Designing an antibody Fv against ClpS

The surface covered by this antibody was mostly loop, with exposed aromatic side chains, helices alongside and charged residues at its rim. It belonged to ClpS from Paracoccaceae, the adapter protein of the ATP-dependent Clp protease. All structures and changes in binding here were computed by a model, and none was measured.

The target sequence: MSEKVVLLPKTATRSAPARPALHRVLLVNDDFTPRDFVVTVLGAVFRMGPERARGVMLTAHRRGCCVVAVFTREVAETKAGQATAMGTRAGYPLRFTTEPEC

The starting Fv: VH: EVKLQESGPGLVAPSQSLSITCTVSGFSLSSDIFNWVRQPPGKGLEWLGMIYALGSIKYNSALKSRLSISKDNSKSQVFLKMNSLQTDDTARYYCARIKFVDPDTIEFYWGQGTSVTVSS VL: DIELTQSPASLAVSLGQRATISCRASKSNPSRENTYLFWYQQKPGQPPKLLIYLVSKRASGVPDRFWGSGSGTDFTLNIHPVEEEDAATYYCQHFLDGVLTFGAGTKLEIK

Modelled complex:
């Protein structure tokens, strides 16, 4: 009940300009984290299906980063932290960041 | 304290295979990335490859056909095998540990290296 | 493939002066990624020792007279003031696109 999830890959944040902006979670590319591990994290933390997770990972590889999800600020920060911590426990510099959606 | 100790054959004949073991003590093998690097006498450093914490491997593309990297977490050992040795494979061979404490904090350690001479 | 050009090949510096060593990469990192650029010190008969990681961060136990800077494709290692014990060969190393590349090295001599 406390978690707010906006549909991926698009967000409806533009439809609520008078409310606090939602925050996007970004996967940041790095060359140390294996691709299969990134897909695993996207599935575990963001409940992303494997085909979609692979697309996100490949976009991050090509472009440097990719939007993963949009949430309220507190949820976005929590999810980004959880995903980053999974990487740290496995010994990878995997990074998920947050920023305002607009 | 983490210690890395390479052991290998010392002298190898041309066309034979090289096997080197890096024994890790003082910490867990399962969370770190290990690199193999060599240095010919009087020359610079050359990266051979790495094995990630969860077992995936990257190789130097110029040497990939001759290299095999593996590890055994239960024995705290990382292995390098190189086939079809030539005299220009004579070098000091190092294992080196990379640990990401977090995405912005890196611990990095080198072993002492083991000398390998390829000669008839 | 990434090329990493290190200059000068050697330099001689008086005690207490500044030594500056350059490392130039043929390709830059995307702007949002960490730049995995490292500097190592190697003395004869010893393994390399990490001095600097992520362009400018000093490794544990490295004195603040060593400092790295740079961005894009151009990076430097500075040593000031240079001390007798700094006589060594210095290597930069770059990790990008799954490839680790070493510079050719710079030999620092004390005059």
């Amino acid at each position: 009940m406390s978690e707010k999830v906006v549909l991926l890959p698009k967000t409806a944040t533009r439809s609520a300009p008078a409310r606090p902006a939602l925050h996007r979670v970004l996967l940041v590319n790095d060359d140390f984290t294996p691709r299969d591990f990134v897909v695993t994290v996207l599935g575990a933390v963001f409940r992303m299906g494997p085909e979609r997770a692979r697309g996100v990972m490949l976009t991050a590889h090509r472009r440097g980063c990719c939007v993963v999800a949009v949430f309220t600020r507190e949820v976005a920060e929590t999810k980004a932290g959880q995903a980053t911590a999974m990487g740290t426990r496995a010994g990878y510099p995997l990074r998920f960041t947050t920023e305002p959606e607009c | 304290e983490v210690k890395l100790q390479e052991s290998g054959p010392g002298l190898v004949a041309p066309s034979q295979s090289l096997s080197i073991t890096c024994t890790v003590s003082g910490f867990s093998l399962s969370s770190d990335i290990f690199n193999w690097v060599r240095q010919p006498p009087g020359k610079g450093l050359e990266w051979l490859g790495m094995i990630y914490a969860l077992g995936s491997i990257k190789y130097n593309s110029a040497l990939k056909s001759r290299l095999s990297i593996s590890k055994d977490n239960s024995k705290s050992q990382v292995f390098l095998k190189m086939n079809s040795l030539q005299t220009d494979d004579t070098a000091r061979y190092y294992c080196a540990r990379i640990k990401f404490v977090d995405p912005d904090t890196i611990e990095f350690y080198w072993g002492q290296g083991t000398s390998v001479t390829v000669s008839s | 493939d990434i090329e990493l050009t290190q200059s000068p090949a050697s330099l001689a510096v008086s005690l207490g002066q500044r030594a500056t060593i350059s490392c130039r990469a043929s390709k830059s990192n995307p702007s949002r990624e960490n730049t995995y650029l490292f500097w190592y010190q190697q003395k004869p008969g010893q393994p390399p020792k990490l001095l600097i990681y992520l362009v400018s961060k000093r490794a544990s136990g490295v004195p603040d007279r060593f400092w790295g800077s740079g961005s894009g494709t151009d990076f430097t290692l500075n040593i000031h003031p240079v001390e007798e014990e700094d006589a060594a060969t210095y290597y930069c190393q770059h990790f990008l696109d799954g490839v680790l590349t070493f510079g050719a090295g710079t030999k620092l001599e004390i005059k």

Numbering runs sequentially along each chain, without an antibody scheme. Binder residues are marked heavy or light, and all others belong to ClpS. At the outset, heavy Tyr52, Ile98 and Phe100 and light Tyr36 and Phe95 surrounded the target's Phe32. Each variant was compared with the baseline, the best design up to that point.

1. Heavy Y52D + A53G altered CDR-H2, where the tyrosine had hydrogen-bonded to the Phe32 backbone and rested against Phe32, Pro34 and Tyr92, while the alanine grazed Ala90 and Tyr92. The modelled interaction got stronger, and this became the baseline. In a shifted pose, heavy Asp52 hydrogen-bonded to Tyr92 and heavy Gly53 made a backbone hydrogen bond with Ala90. The smaller residues probably let the loop settle closer, outweighing a lost salt bridge to Arg95.

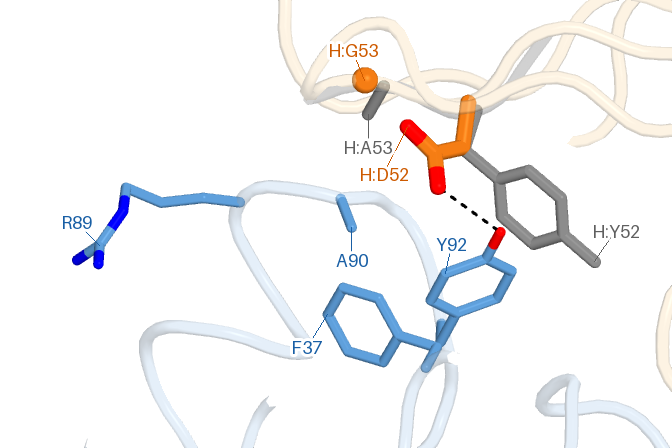
Heavy Y52D + A53G near Ala90 and Tyr92, with the old binder laid onto the new pose, old side chains gray, new ones orange and target residues blue. Here and below, any dashes link polar atoms that lie close in one sampled model; the text goes by what most predictions agree on, which may be fewer bonds.

2. Next came heavy D52G + light S31N + light D97E. Heavy Asp52 had held Tyr92, light Ser31 had brushed Asn29, and light Asp97 had bonded to the backbones of Asp31 and Arg35. The result was a far weaker modelled interaction. Light Glu97 formed a salt bridge with Arg35, but CDR-H2 lost its bonds to Tyr92 and Ala90, which likely mattered more.

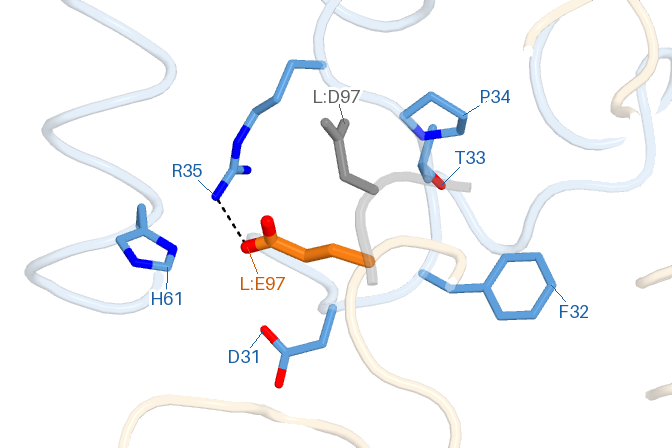
Light D97E beside the target's Asp31, Pro34 and Arg35.

3. In heavy S31G + D32V + S56N, only the first position had been in steady contact, against Arg89. The modelled interaction strengthened, and all three mutations were carried forward. Heavy Gly31 bonded backbone to backbone with Arg89, while the other two new residues made only glancing contacts, and light Arg32 reached the Arg63 backbone. Glycine's flexibility may have helped, though its effect was not isolated.

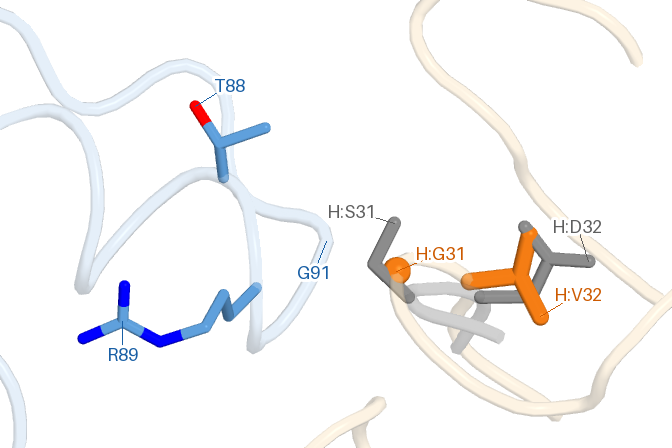
Heavy S31G + D32V beside Thr88, Arg89 and Gly91.

4. Heavy L54E + light S31L + light G98F replaced a leucine lying against Phe37, Arg89 and Ala90, a serine skimming Asn29 and Asp31, and a glycine bonded to the Phe32 backbone. This variant weakened the modelled interaction greatly. The pose moved, heavy Glu54 left Phe37, and the backbone bonds to Phe32 and Arg89 disappeared. Either charge on a hydrophobic patch or bulk in place of glycine could have been responsible.

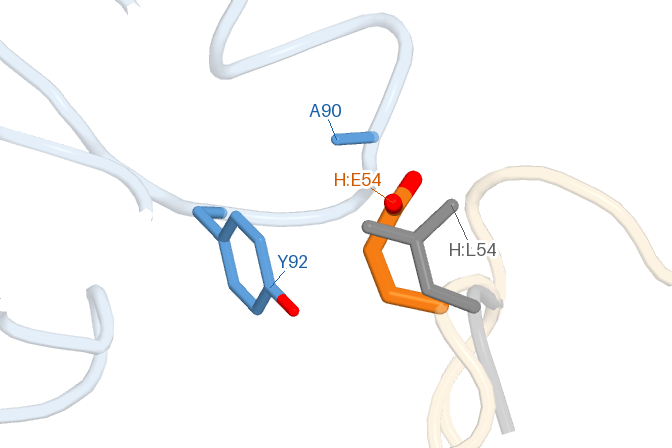
Heavy L54E near Ala90 and Tyr92, with the old binder laid onto the new pose.

5. Heavy D52N + light E33V + light D97N removed three negative charges, from residues touching Ala90 and Tyr92, Asn29, and Asp31 and Arg35, respectively. The modelled interaction got weaker. Yet all three replacements kept those partners, so the contacts did not explain the loss. Reduced attraction to the target's arginines was one possibility.

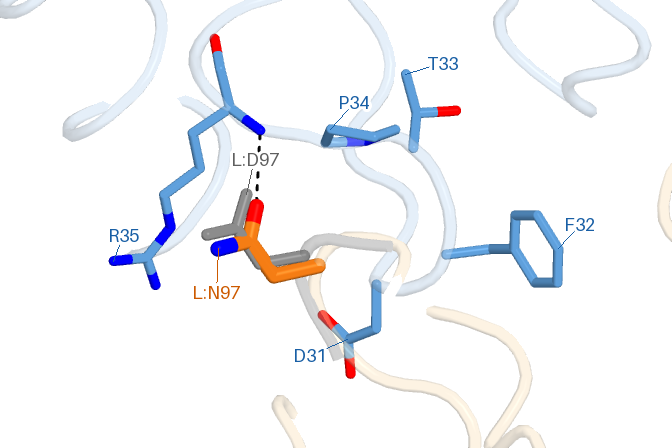
Light D97N along the target stretch from Asp31 to Arg35.

6. With heavy G31K + light N29S, the mutations fell on the glycine bonded to Arg89 and an asparagine just reaching His61. The modelled interaction stayed about the same, and the baseline was retained. Heavy Lys31 kept the backbone bond, showing that it did not require glycine. Light Ser29 gained a hydrogen bond to Asp31, perhaps offset by the one lost at Arg63.

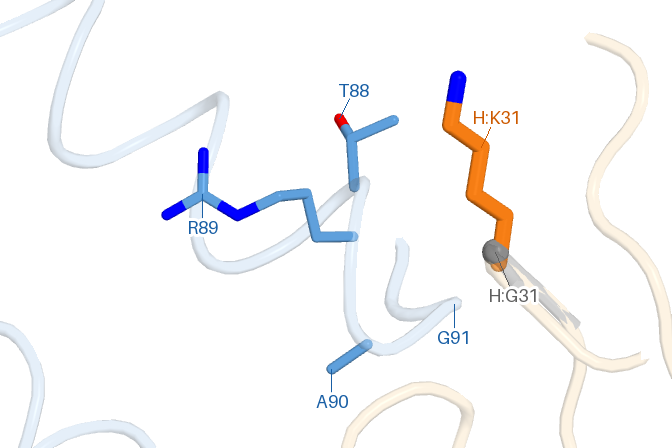
Heavy G31K next to Thr88, Arg89 and Ala90.

7. Heavy S30Y + light N29K + light Y36V changed two residues on the fringes of Arg89 and His61, and a tyrosine that lay against Asp31 and Phe32. Little changed in the modelled interaction, so the baseline stood. Light Val36 kept both partners, and heavy Tyr30 leaned on Arg89. Other residues rearranged around Phe32, possibly making up for the missing ring.

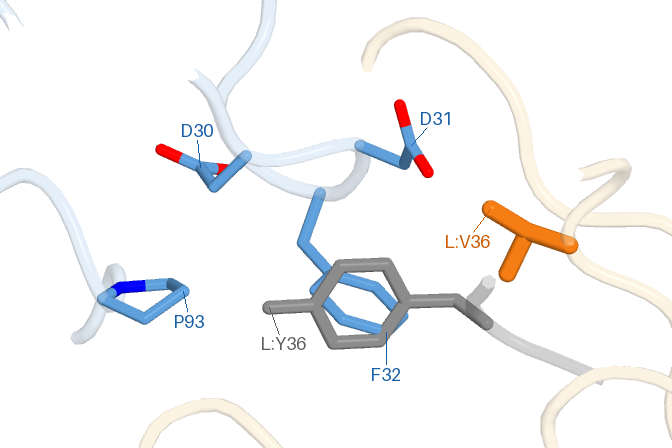
Light Y36V beside the target's Asp31 and Phe32.

8. Heavy D52I + K58I put isoleucines in place of the aspartate bonded to Tyr92 and a lysine resting on Pro34. The modelled interaction became much weaker. In the altered pose, heavy Ile52 touched Pro34 and Tyr92, heavy Ile58 had no steady partner, and the Arg89 backbone bond was gone. Isoleucine's inability to hydrogen-bond to Tyr92 was a plausible cause.

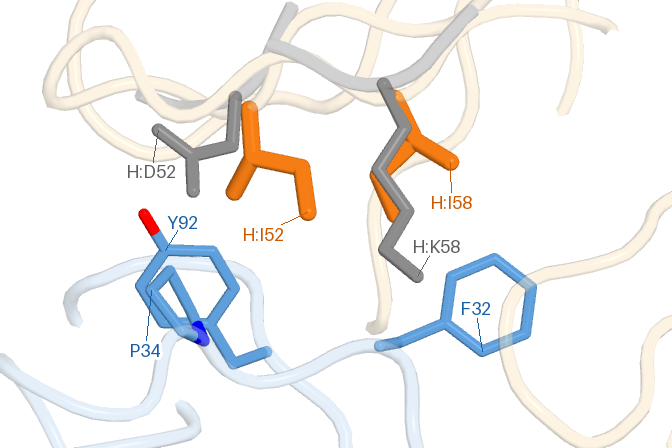
Heavy D52I + K58I near Phe32, Pro34 and Tyr92, with the old binder laid onto the new pose.

9. Heavy D52W + light S31D + light G98F exchanged the Tyr92 partner, the serine near Asn29 and Asp31, and the glycine paired with Phe32. A far weaker modelled interaction followed. The variant could not be placed reliably on ClpS, leaving its contacts unknown. Two large rings may simply have overfilled positions that sat close to the target.

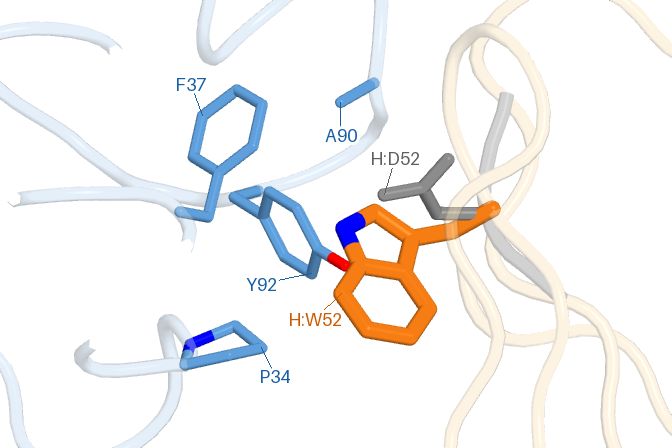
Heavy D52W near Pro34, Phe37, Ala90 and Tyr92, with the variant laid onto the earlier design's pose.

10. In heavy G31D + D52G, the glycine bonded to Arg89 and the aspartate bonded to Tyr92 traded identities. That made the modelled interaction weaker. Both bonds were lost, with heavy Asp31 now against Thr88 and heavy Gly52 hardly reaching Ala90. Heavy Asn56 picked up hydrogen bonds to Ala90 and Tyr92, which may have cushioned the loss.

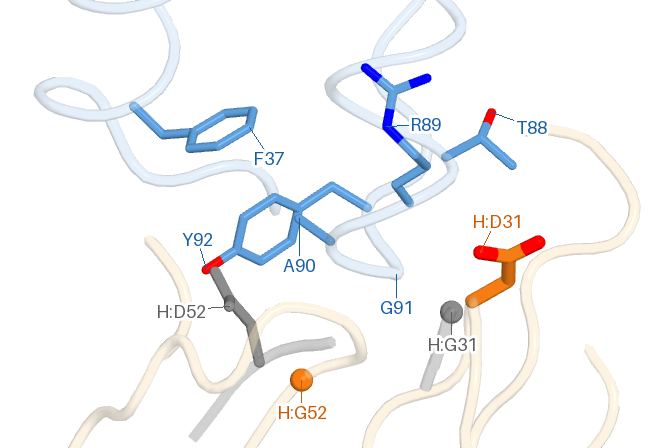
Heavy G31D + D52G beside Thr88, Arg89, Ala90 and Tyr92.

11. Heavy V32I + heavy K58I + light F95A involved a valine grazing Ala90 and Gly91, the lysine on Pro34 and a phenylalanine against Phe32. The modelled interaction came out stronger, making this the baseline. Each new residue kept the same partners, while light Asp97 exchanged its bond to the Arg35 backbone for a salt bridge with that residue. Less crowding around Phe32 might have contributed, but no single mutation could be credited.

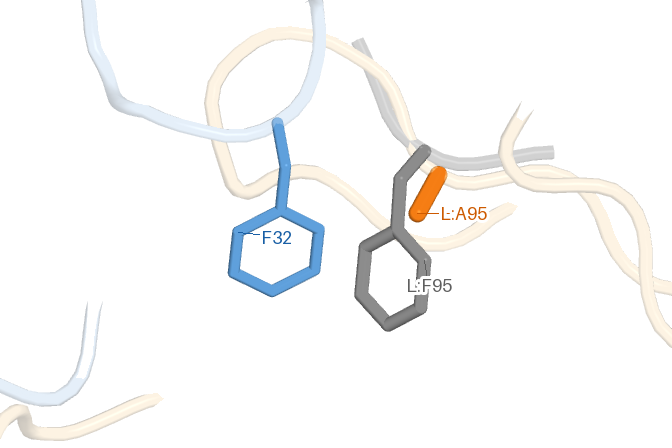
Light F95A beside the target's Phe32.

12. Light L96N + D97G + G98Y rewrote a stretch of CDR-L3 that had lain against Asp31, paired with the Asp31 and Phe32 backbones, and bridged to Arg35. The modelled interaction weakened sharply. The pose shifted and light Tyr98 met Pro34, but the salt bridge and the Phe32 backbone bond were lost. Together with variants 4 and 9, this suggested that an aromatic ring fitted poorly at light position 98.

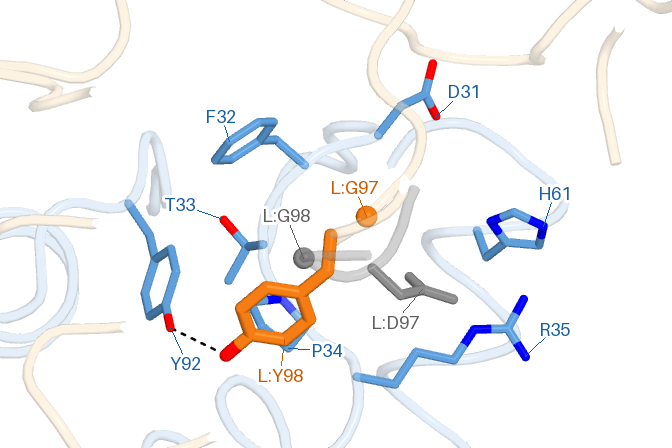
Light D97G + G98Y near Asp31, Phe32, Pro34 and Arg35, with the old binder laid onto the new pose.

13. Heavy L54F + I98L swapped the leucine against Phe37, Arg89 and Ala90, and an isoleucine against Phe32. The strength of the modelled interaction was essentially unchanged, and neither mutation was kept. Heavy Phe54 added Met86 to its partners, and heavy Leu98 stayed on Phe32. Both sites apparently accepted another hydrophobic shape.

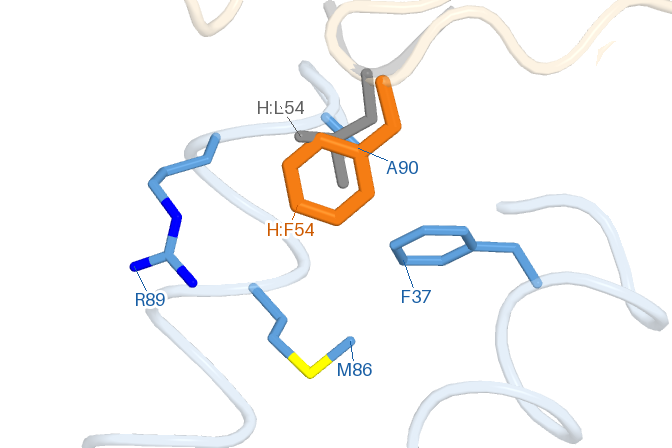
Heavy L54F among Phe37, Met86, Arg89 and Ala90.

14. Heavy I33G + F100Y + P103Q replaced an isoleucine spanning Phe32, Gly91 and Tyr92, a phenylalanine on Phe32 and Pro93, and a proline on Arg95. Here the modelled interaction was far weaker. Neither heavy Gly33 nor heavy Tyr100 held Phe32, heavy Gln103 only skimmed Arg95, and heavy Gly31 lost its bond to Arg89. Removing hydrophobic cover from Phe32 was a likely cost.

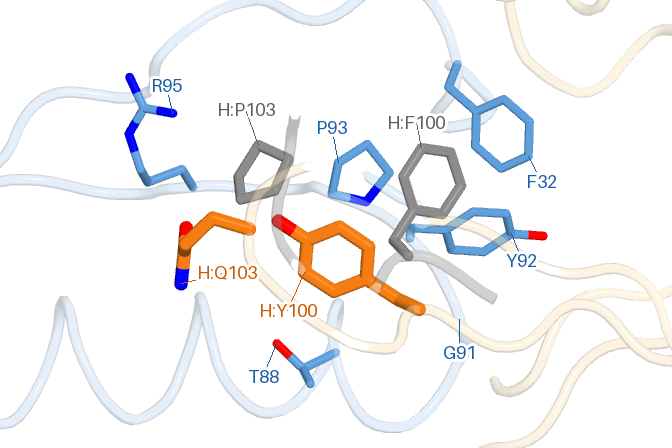
Heavy F100Y + P103Q near Phe32, Tyr92, Pro93 and Arg95.

15. Heavy D52Y + heavy G53A + light N29S restored the starting residues at the positions bonded to Tyr92 and Ala90, and changed an asparagine brushing Asp31. The modelled interaction lost a great deal of strength. Heavy Tyr52 returned to Phe32, the pose moved, and the bonds to Tyr92, Ala90 and Arg89 vanished. Since light N29S had been tolerated in variant 6, the heavy pair was the likelier cause.

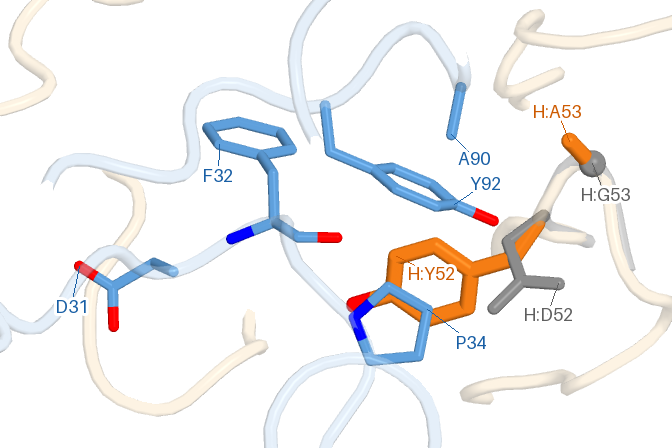
Heavy D52Y + G53A near Phe32, Ala90 and Tyr92, with the old binder laid onto the new pose.

16. Heavy D52T + heavy G53A + light A95V changed those same partners of Tyr92 and Ala90, along with the alanine on Phe32. The outcome was a much weaker modelled interaction. Heavy Ala53 kept its backbone bond and light Val95 still met Phe32, but heavy Thr52 made no hydrogen bond to Tyr92, and heavy Leu54 slipped off Phe37. Those losses probably contributed, though they seemed modest for so large a drop.

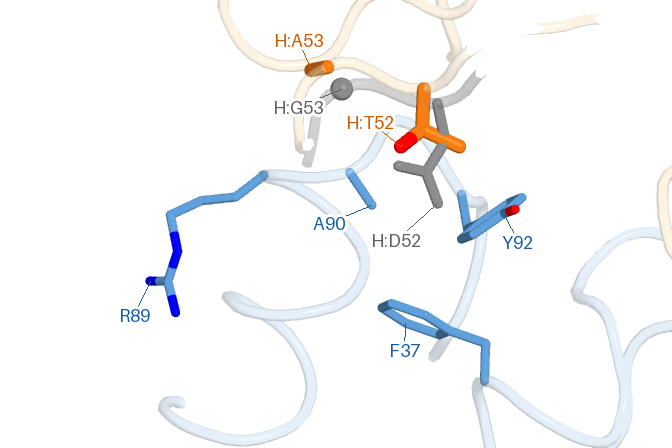
Heavy D52T + G53A beside Phe37, Ala90 and Tyr92.

17. Heavy I98L + light P30K + light D97N altered the isoleucine on Phe32, a proline grazing Asp31 and His61, and the aspartate bridged to Arg35. The modelled interaction held roughly level, and the baseline remained. Heavy Leu98 kept Phe32, and light Lys30 had no steady partner. Light Asn97 lacked the salt bridge but paired with the backbones of both Asp31 and Phe32, which may have compensated.

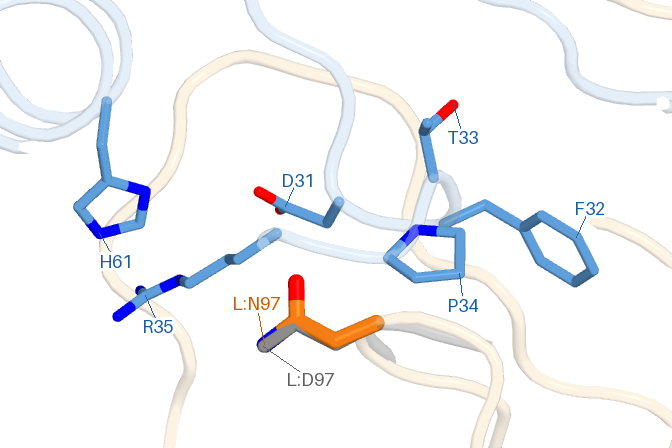
Light D97N near the target's Asp31, Phe32 and Arg35.

The best design overall was variant 11, whose modelled interaction was far stronger than that of the starting Fv, with a confidently predicted interface. It carried heavy S31G + D32I + Y52D + A53G + S56N + K58I, together with light F95A.

Its sequence: VH: EVKLQESGPGLVAPSQSLSITCTVSGFSLSGIIFNWVRQPPGKGLEWLGMIDGLGNIIYNSALKSRLSISKDNSKSQVFLKMNSLQTDDTARYYCARIKFVDPDTIEFYWGQGTSVTVSS VL: DIELTQSPASLAVSLGQRATISCRASKSNPSRENTYLFWYQQKPGQPPKLLIYLVSKRASGVPDRFWGSGSGTDFTLNIHPVEEEDAATYYCQHALDGVLTFGAGTKLEIK

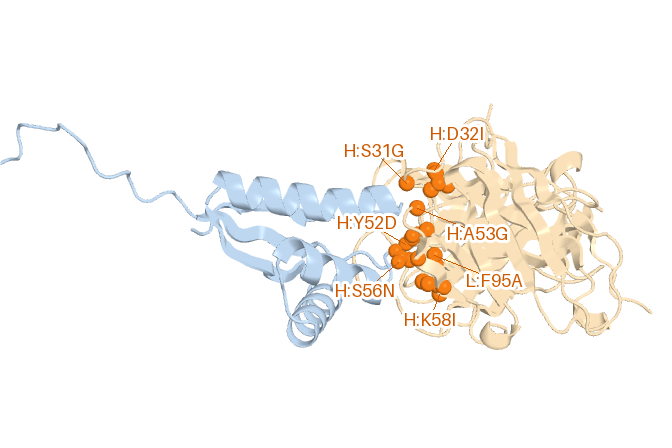
The whole final complex, with ClpS pale blue, the binder pale orange and the side chains that differ from the start as orange spheres.

So what did this target want? Along its Arg89 to Tyr92 segment, the predictions favored a close approach, with backbone bonds from heavy positions 31 and 53 and a hydrogen bond from heavy Asp52 to Tyr92. They preferred that aspartate with glycine beside it. Every variant that replaced the aspartate was predicted to bind more weakly, although each also carried other mutations.

Around the target's Phe32, the predictions favored hydrophobic cover from heavy Ile33, heavy Phe100 and isoleucine or leucine at heavy 98, while smaller side chains sufficed at light 36 and 95. Leucine or phenylalanine at heavy 54 suited Phe37. In CDR-L3, aspartate or asparagine at light 97 and glycine at light 98 supported backbone pairing with Asp31 and Phe32.

The changes to avoid, as far as these combined mutations could show, were aromatic bulk at heavy 52 or light 98, an acid at heavy 54, and stripping away the heavy chain's packing on Phe32.